A methionine partway along the target helix is the most distinctive residue of this site: both helices of the starting binder close around it. The target is a DUF4164 domain-containing protein from Hyphomicrobiales, and the design is a 73-residue minibinder. Every structure and binding outcome here is computed, and none is measured.

Target sequence: MNENVEKLVLEHLRSMRQQMARLEEKVDRLSAELLVIRQHVGGLVGSNTLSDHRFASLESRLDRIERRLELVD

Starting binder: SNLLEQAKAMREEQVKLLAKVRKMLARAEKVAKEGDPENQAEYEELVASIKELIADIEEFIKELEALIAELEQ

Modelled complex:
């Protein structure tokens, strides 16, 4: 691979890494929004615990809320 | 490190992210089905936003796959 082509590929990869970061930020934002909504649907349990947890763990907490909603029906 | 290896690592990270976001979609759709009917528009907007994010991640993965295929030539 010549040096000019390699430079263009490296610049393309750098741009793609920036896009990855933006996509990850959108995931974090929507995950937090979903958690707030699910807490209102299942009650306001654990709002302080959310400040102690990373957003990556939101799925397990949301699963518990969903199970509670189904049992109420 | 090798450009091909970097592109493959980026793709693998995005495939894992896509799996997480697809799980988030399933949970959001469940909330939209079982949540308070008065908030249905908010639930549907969240679901639509997550679907759009999935499409963005899928398109990004296709771009990475095209780059990987080019580098393997």
């Amino acid at each position: 691979m010549n040096e000019n082509v390699e430079k263009l590929v490296l610049e393309h990869l750098r741009s793609m890494r920036q896009q990855m970061a933006r996509l990850e930020e959108k995931v974090d934002r929507l995950s937090a929004e979903l958690l707030v909504i699910r807490q209102h649907v299942g009650g306001l349990v654990g709002s302080n615990t959310l400040s102690d947890h990373r957003f990556a763990s939101l799925e397990s907490r949301l699963d518990r809320i969903e199970r509670r909603l189904e049992l109420v029906d | 490190s090798n450009l091909l290896e970097q592109a493959k690592a980026m793709r693998e990270e995005q495939v894992k992210l896509l799996a997480k976001v697809r799980k988030m979609l399933a949970r959001a759709e469940k909330v939209a089905k079982e949540g308070d009917p008065e908030n249905q528009a908010e639930y549907e907007e969240l679901v639509a936003s997550i679907k759009e994010l999935i499409a963005d991640i899928e398109e990004f993965i296709k771009e990475l796959e095209a780059l990987i295929a080019e580098l393997e030539q």

That methionine, target M20, meets binder M10, E13 and Q14 from helix 1 and F60 from helix 2. It belongs to a long hydrophobic stripe on the target, bordered by charged residues. Each variant is built on the best design so far, called the reference, which is initially the starting binder.

## Variant 1

Flag on M to K at position 10 with R to S at position 27: a predicted affinity loss. In the reference, binder M10 nestles among target L13, M16, R17 and M20, while binder R27 sits near the like charge of target R38. The variant cannot be placed reliably. A lysine in greasy surroundings beside an arginine is the likelier culprit, though neither substitution is tested alone.

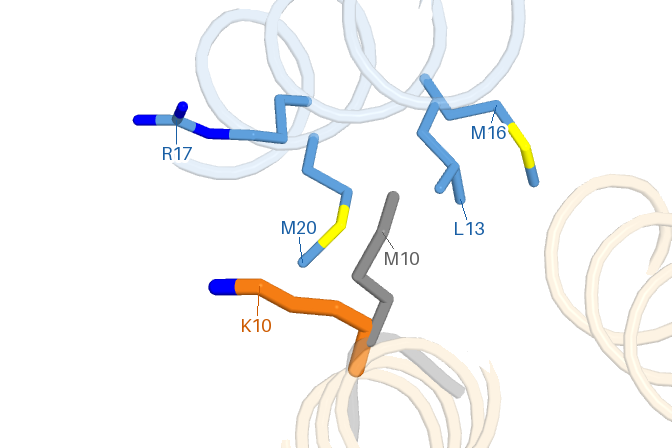
M to K at binder position 10, with the old side chain gray, the new one orange, and target L13, M16, R17 and M20 blue. Each close-up shows one of several predicted models, with close polar atoms joined by dashes; the text counts only contacts that most of the models share.

## Variant 2

The variant with K to N at position 20 and M to W at position 24 is predicted to lose affinity. Binder K20 has no consistent partner, whereas M24, a turn further along helix 1, rests against target L30 and S31. No dependable complex emerges. A rigid indole may not fit where flexible methionine does, and asparagine could also weaken the helix.

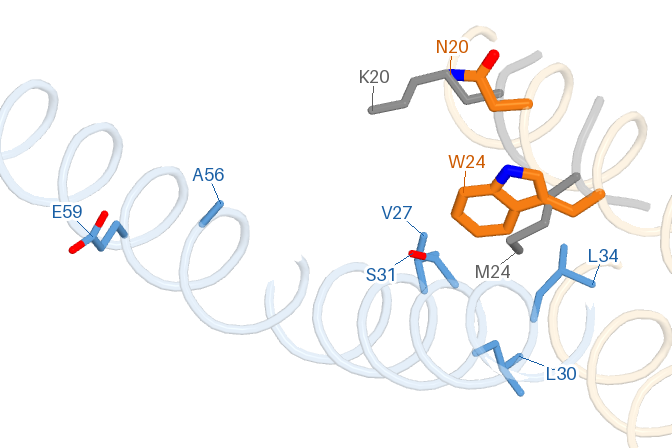
M to W at position 24 and K to N at position 20, with target residues including V27, L30, S31 and L34.

## Variant 3

With L to F at position 3 and S to L at position 49, predicted recognition of the target is poorer than in the reference. Binder L3 contacts target M1, V9, L10 and L13, and binder S49, on helix 2, meets target L30. Both replacements add hydrophobic bulk, yet the docking becomes uncertain, so shape may matter more than greasiness.

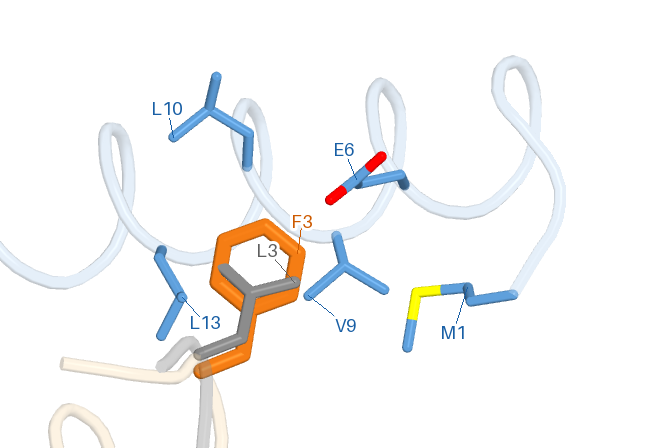
L to F at position 3, with target M1, E6, V9, L10 and L13.

## Variant 4

Flag on E to H at position 34 with L to E at position 53: modelled affinity falls. Binder E34 makes no lasting contact, but binder L53 lies against target K26, V27 and L30. The new arrangement is unresolved. Burying a carboxylate beside valine and leucine probably costs more than the nearby lysine could repay.

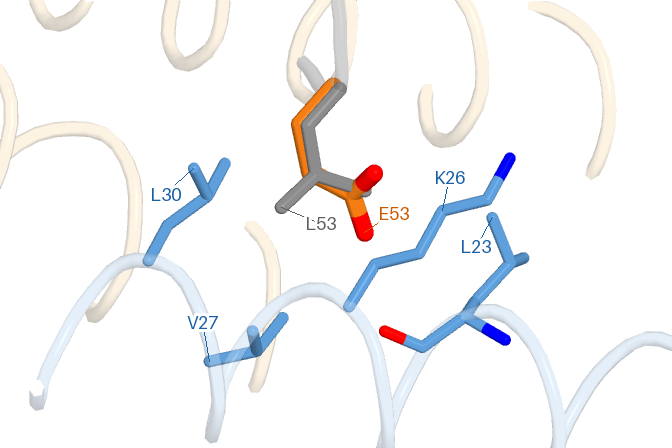
L to E at position 53, overlaid on the earlier pose, with target L23, K26, V27 and L30.

## Variant 5

The variant with L to I at position 3 and S to H at position 49 gains a great deal of predicted affinity. Binder I3 keeps target V9 and L10 but gives up M1 and L13, while binder H49 meets target L30 as serine did. Histidine may cover that leucine more fully while staying polar, but the contacts do not explain so large a gain or say which substitution supplies it. Both carry forward into the new reference.

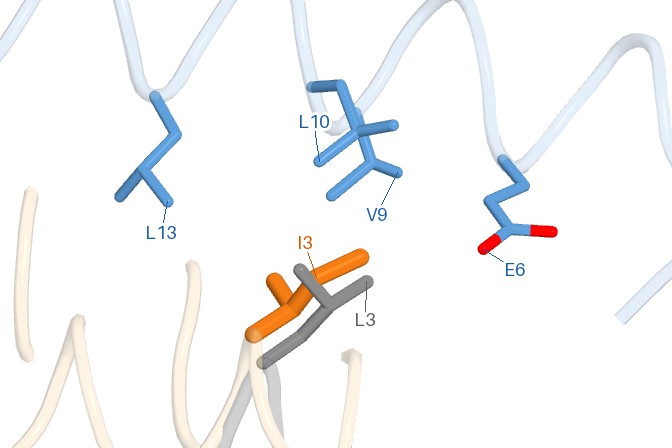
L to I at position 3, with the old binder overlaid on the new pose beside target E6, V9, L10 and L13.

## Variant 6

With E to L at position 34 and E to D at position 42, computed recognition is about equal to that of the reference, which stays in place. Either side chain at binder position 34 only grazes target V41. The shorter D42 lets go of target I37, and binder V31 picks up target V41. These changes may offset each other or simply matter little.

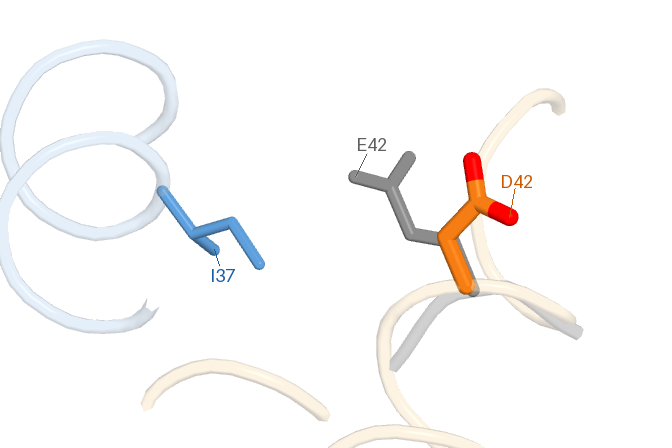
E to D at position 42, with target I37.

## Variant 7

Flag on Q to N at position 14 with H to L at position 49: a large predicted affinity loss. Binder Q14 and H49 cover target M20 and L30 respectively in the reference, and the variant finds no convincing fit. Asparagine may be too short to reach the methionine. Leucine at position 49 again appears in a losing pair, which is suggestive but not proof.

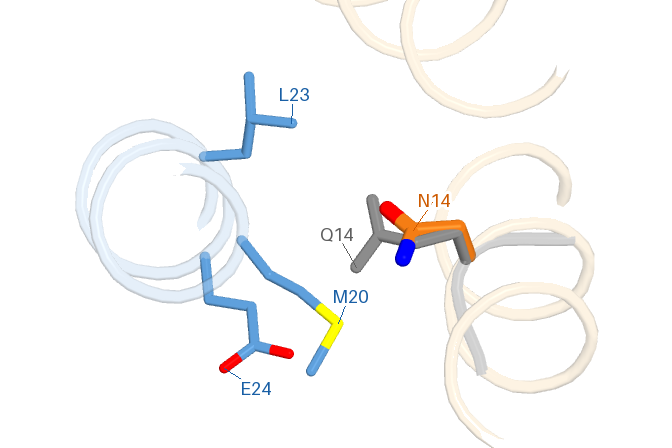
Q to N at position 14, overlaid on the earlier pose, with target M20, L23 and E24.

## Variant 8

The variant with I to L at position 3 and L to A at position 67 is expected to lose much of its affinity. Binder I3 sits on target V9 and L10, and binder L67 brushes target V9, L13 and M16. With no trustworthy geometry for the variant, one can only infer that restoring leucine on helix 1 while trimming helix 2 loosens this end of the interface.

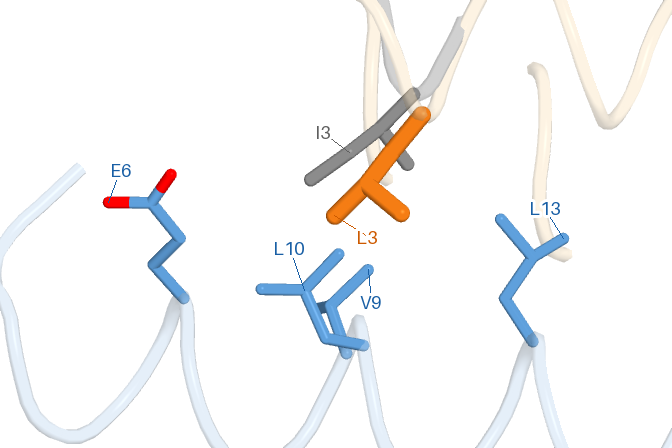
I to L at position 3, overlaid on the earlier pose, with target E6, V9, L10 and L13.

## Variant 9

With Q to R at position 14 and L to A at position 67, predicted recognition is far poorer than in the reference. The binder docks differently. Its position 14 leaves target M20, and the arginine packs against target N48, hydrogen-bonds to that residue's backbone and forms a salt bridge with target D52. Binder position 67 moves from skimming target V9, L13 and M16 to skimming I37 and V41. The new polar contacts apparently cannot replace the original fit.

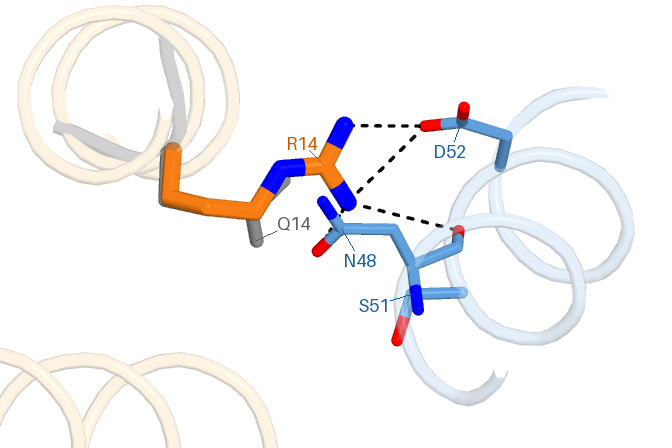
Q to R at position 14, with the old binder overlaid on the new pose beside target N48, S51 and D52.

## Variant 10

Flag on E to M at position 13 with D to R at position 56: a steep drop in computed affinity. The first substitution removes a negative charge near target E24, which sounds helpful. The second replaces the salt-bridge partner of target K26 with a positive charge. Repulsion there is a plausible cause, although the variant has no settled placement to confirm it.

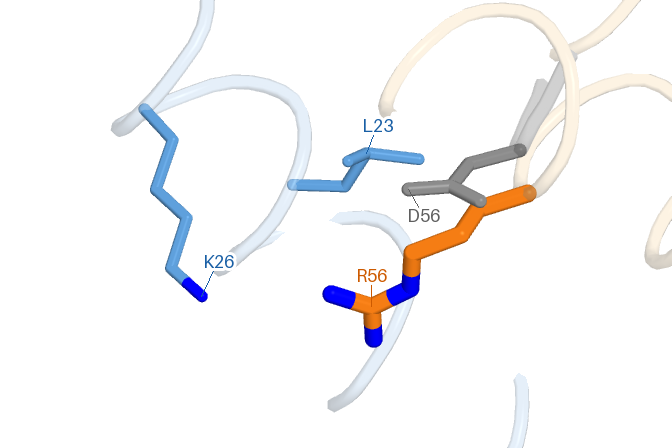
D to R at position 56, with target L23 and K26.

## Variant 11

The variant with A to Y at position 28 and L to E at position 46 loses predicted affinity heavily. Binder A28 just reaches target L34, and binder L46 leans on target E33 and L34. The variant's contacts are uncertain, but tyrosine could crowd that leucine, while glutamate would trade hydrophobic cover for a charge beside another acid.

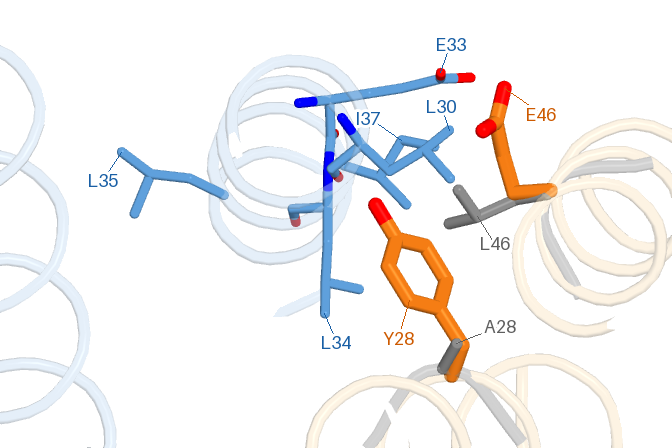
L to E at position 46 and A to Y at position 28, overlaid on the earlier pose, with target L30, E33, L34, L35 and I37.

## Variant 12

With M to K at position 24 and L to S at position 64, modelled recognition is much poorer than in the reference. There, binder M24 spans target L30, S31 and L34, and binder L64 covers target M16. No reliable docking survives, probably because separate stretches of the stripe lose their nonpolar partners at once.

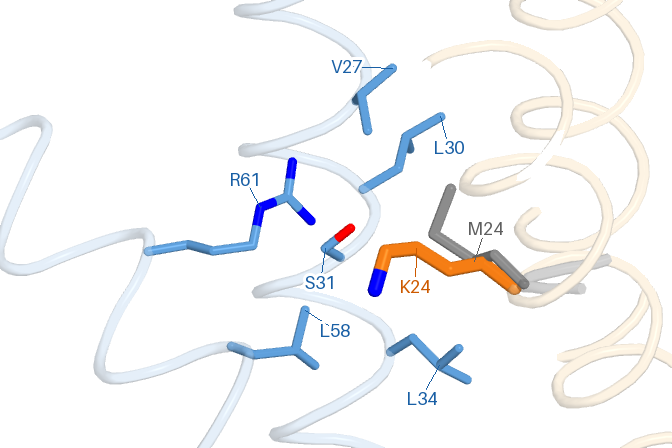
M to K at position 24, overlaid on the earlier pose, with target residues including V27, L30, S31 and L34.

## Variant 13

Flag on Q to I at position 6 with Q to L at position 14: an expected affinity loss. The new side chains still meet target L13 and M20 respectively, and binder I3 adds contact with target E6. What disappears is the hydrogen bond from binder Q6 to target R17. Glutamine may suit these spots because it can pack while keeping a polar tip.

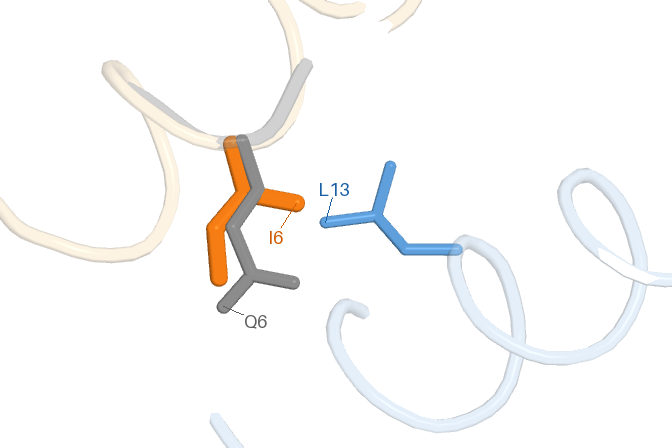
Q to I at position 6, with the old binder overlaid on the new pose beside target L13.

## Variant 14

The variant with D to A at position 56 and E to S at position 63 is predicted to lose affinity sharply. Alanine cannot keep the salt bridge from binder D56 to target K26, while binder E63 has only glancing contact with target M16 to lose. The complex becomes poorly defined, perhaps through the missing bridge or the reduced negative charge on helix 2.

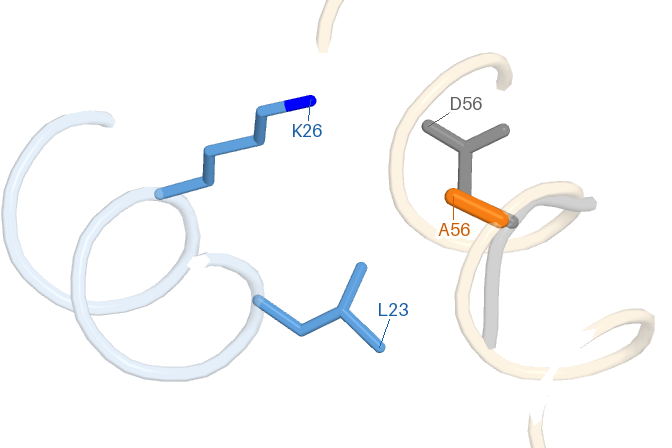
D to A at position 56, overlaid on the earlier pose, with target L23 and K26.

## Variant 15

With A to L at position 28 and L to I at position 53, computed recognition falls far below that of the reference. Binder A28 lightly touches target L34, and binder L53 fits against target K26, V27 and L30. Both positions stay hydrophobic, yet no clear binding mode remains. Extra bulk at 28 or branching nearer the backbone at 53 could spoil the fit.

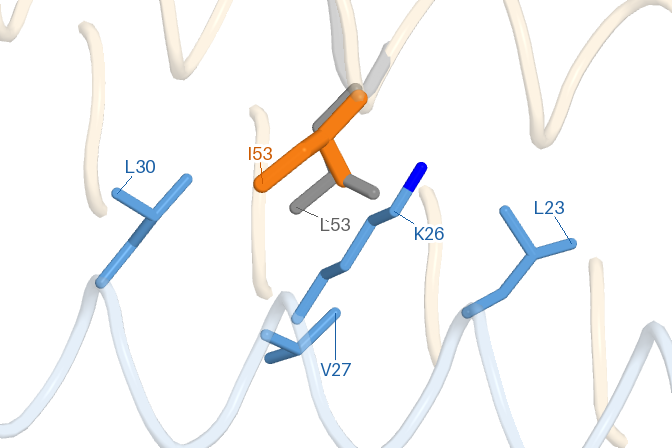
L to I at position 53, overlaid on the earlier pose, with target L23, K26, V27 and L30.

## Variant 16

Flag on L to F at position 46 with L to I at position 67: little predicted change in affinity, so the reference stands. Binder F46 keeps target E33 and L34 and adds L30 and I37, while binder position 67 remains peripheral. Binder I3 gains target E6, and binder E63 hydrogen-bonds to target H12 and packs against M16. In exchange, binder H49 and L53 release target L30, and the salt bridge to target K26 breaks. The gains and losses seem to cancel, suggesting that the bridge is not indispensable.

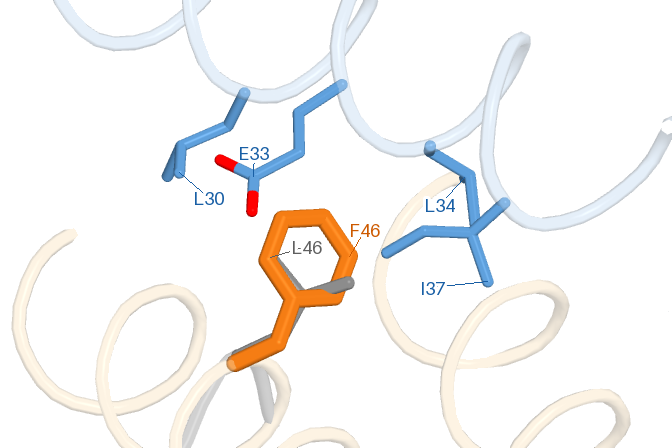
L to F at position 46, with the old binder overlaid on the new pose beside target L30, E33, L34 and I37.

## Variant 17

The variant with I to P at position 3 and R to Q at position 27 gains predicted affinity, and both substitutions are kept. Binder position 3 shifts from target V9 and L10 to V9 and L13, and proline is often tolerated in a helix's first turn. Binder R27 only skims target L34 and R38, whereas Q27 settles against R38. Removing a like charge may allow that approach, but the credit cannot be divided.

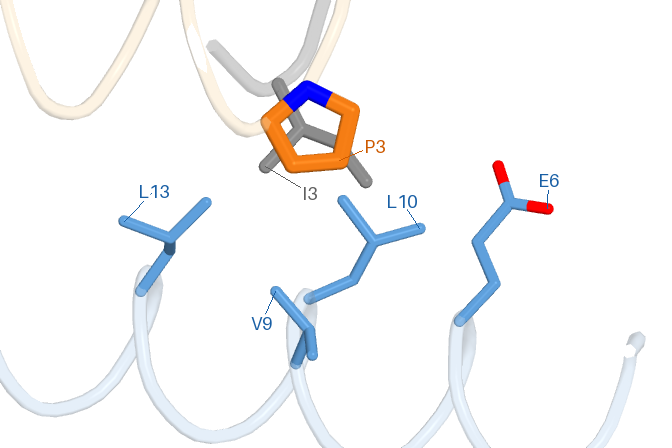
I to P at position 3, with target E6, V9, L10 and L13.

## What the predictions favor

The best design is variant 17, predicted to bind far better than the start. Its net substitutions are L to P at position 3, R to Q at position 27 and S to H at position 49.

Final binder: SNPLEQAKAMREEQVKLLAKVRKMLAQAEKVAKEGDPENQAEYEELVAHIKELIADIEEFIKELEALIAELEQ

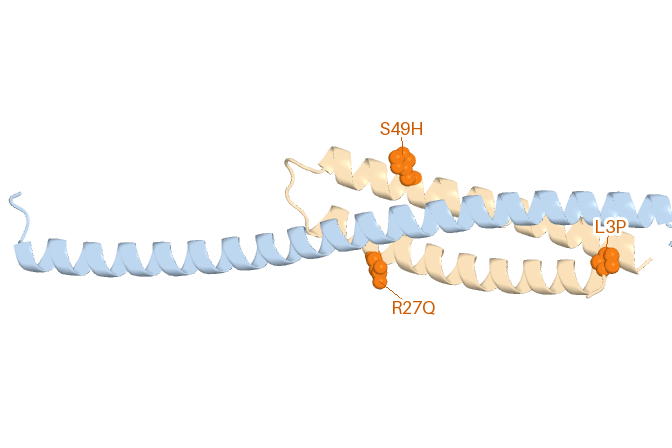
The final complex, with the target pale blue, the binder pale orange and side chains that differ from the start as orange spheres.

The predictions favor continuous, well-fitted nonpolar cover for the target's stripe. On binder helix 1, M10 covers target M16 and M20, binder L17 and V21 meet target V27, and binder M24 reaches target L30 and L34. Binder helix 2 supplies Y43, L46, L53, I57, F60 and L64 along the other flank. Several of these are never varied, so their role rests on modelled contacts alone.

At the margins, the favored binder has glutamines at positions 6 and 14, histidine at 49, an acid at 56 facing target K26, and neutral glutamine at 27 beside target R38. Compact proline or isoleucine at position 3 accompanies the predicted gains, while positions 34 and 42 tolerate the substitutions tried.

Because substitutions always come in pairs, each warning is an inference. The predictions disfavor charges at binder positions 10, 24, 46 and 53, a positive charge at 56, added bulk at 28, leucine at 49, and small side chains at 64 and 67.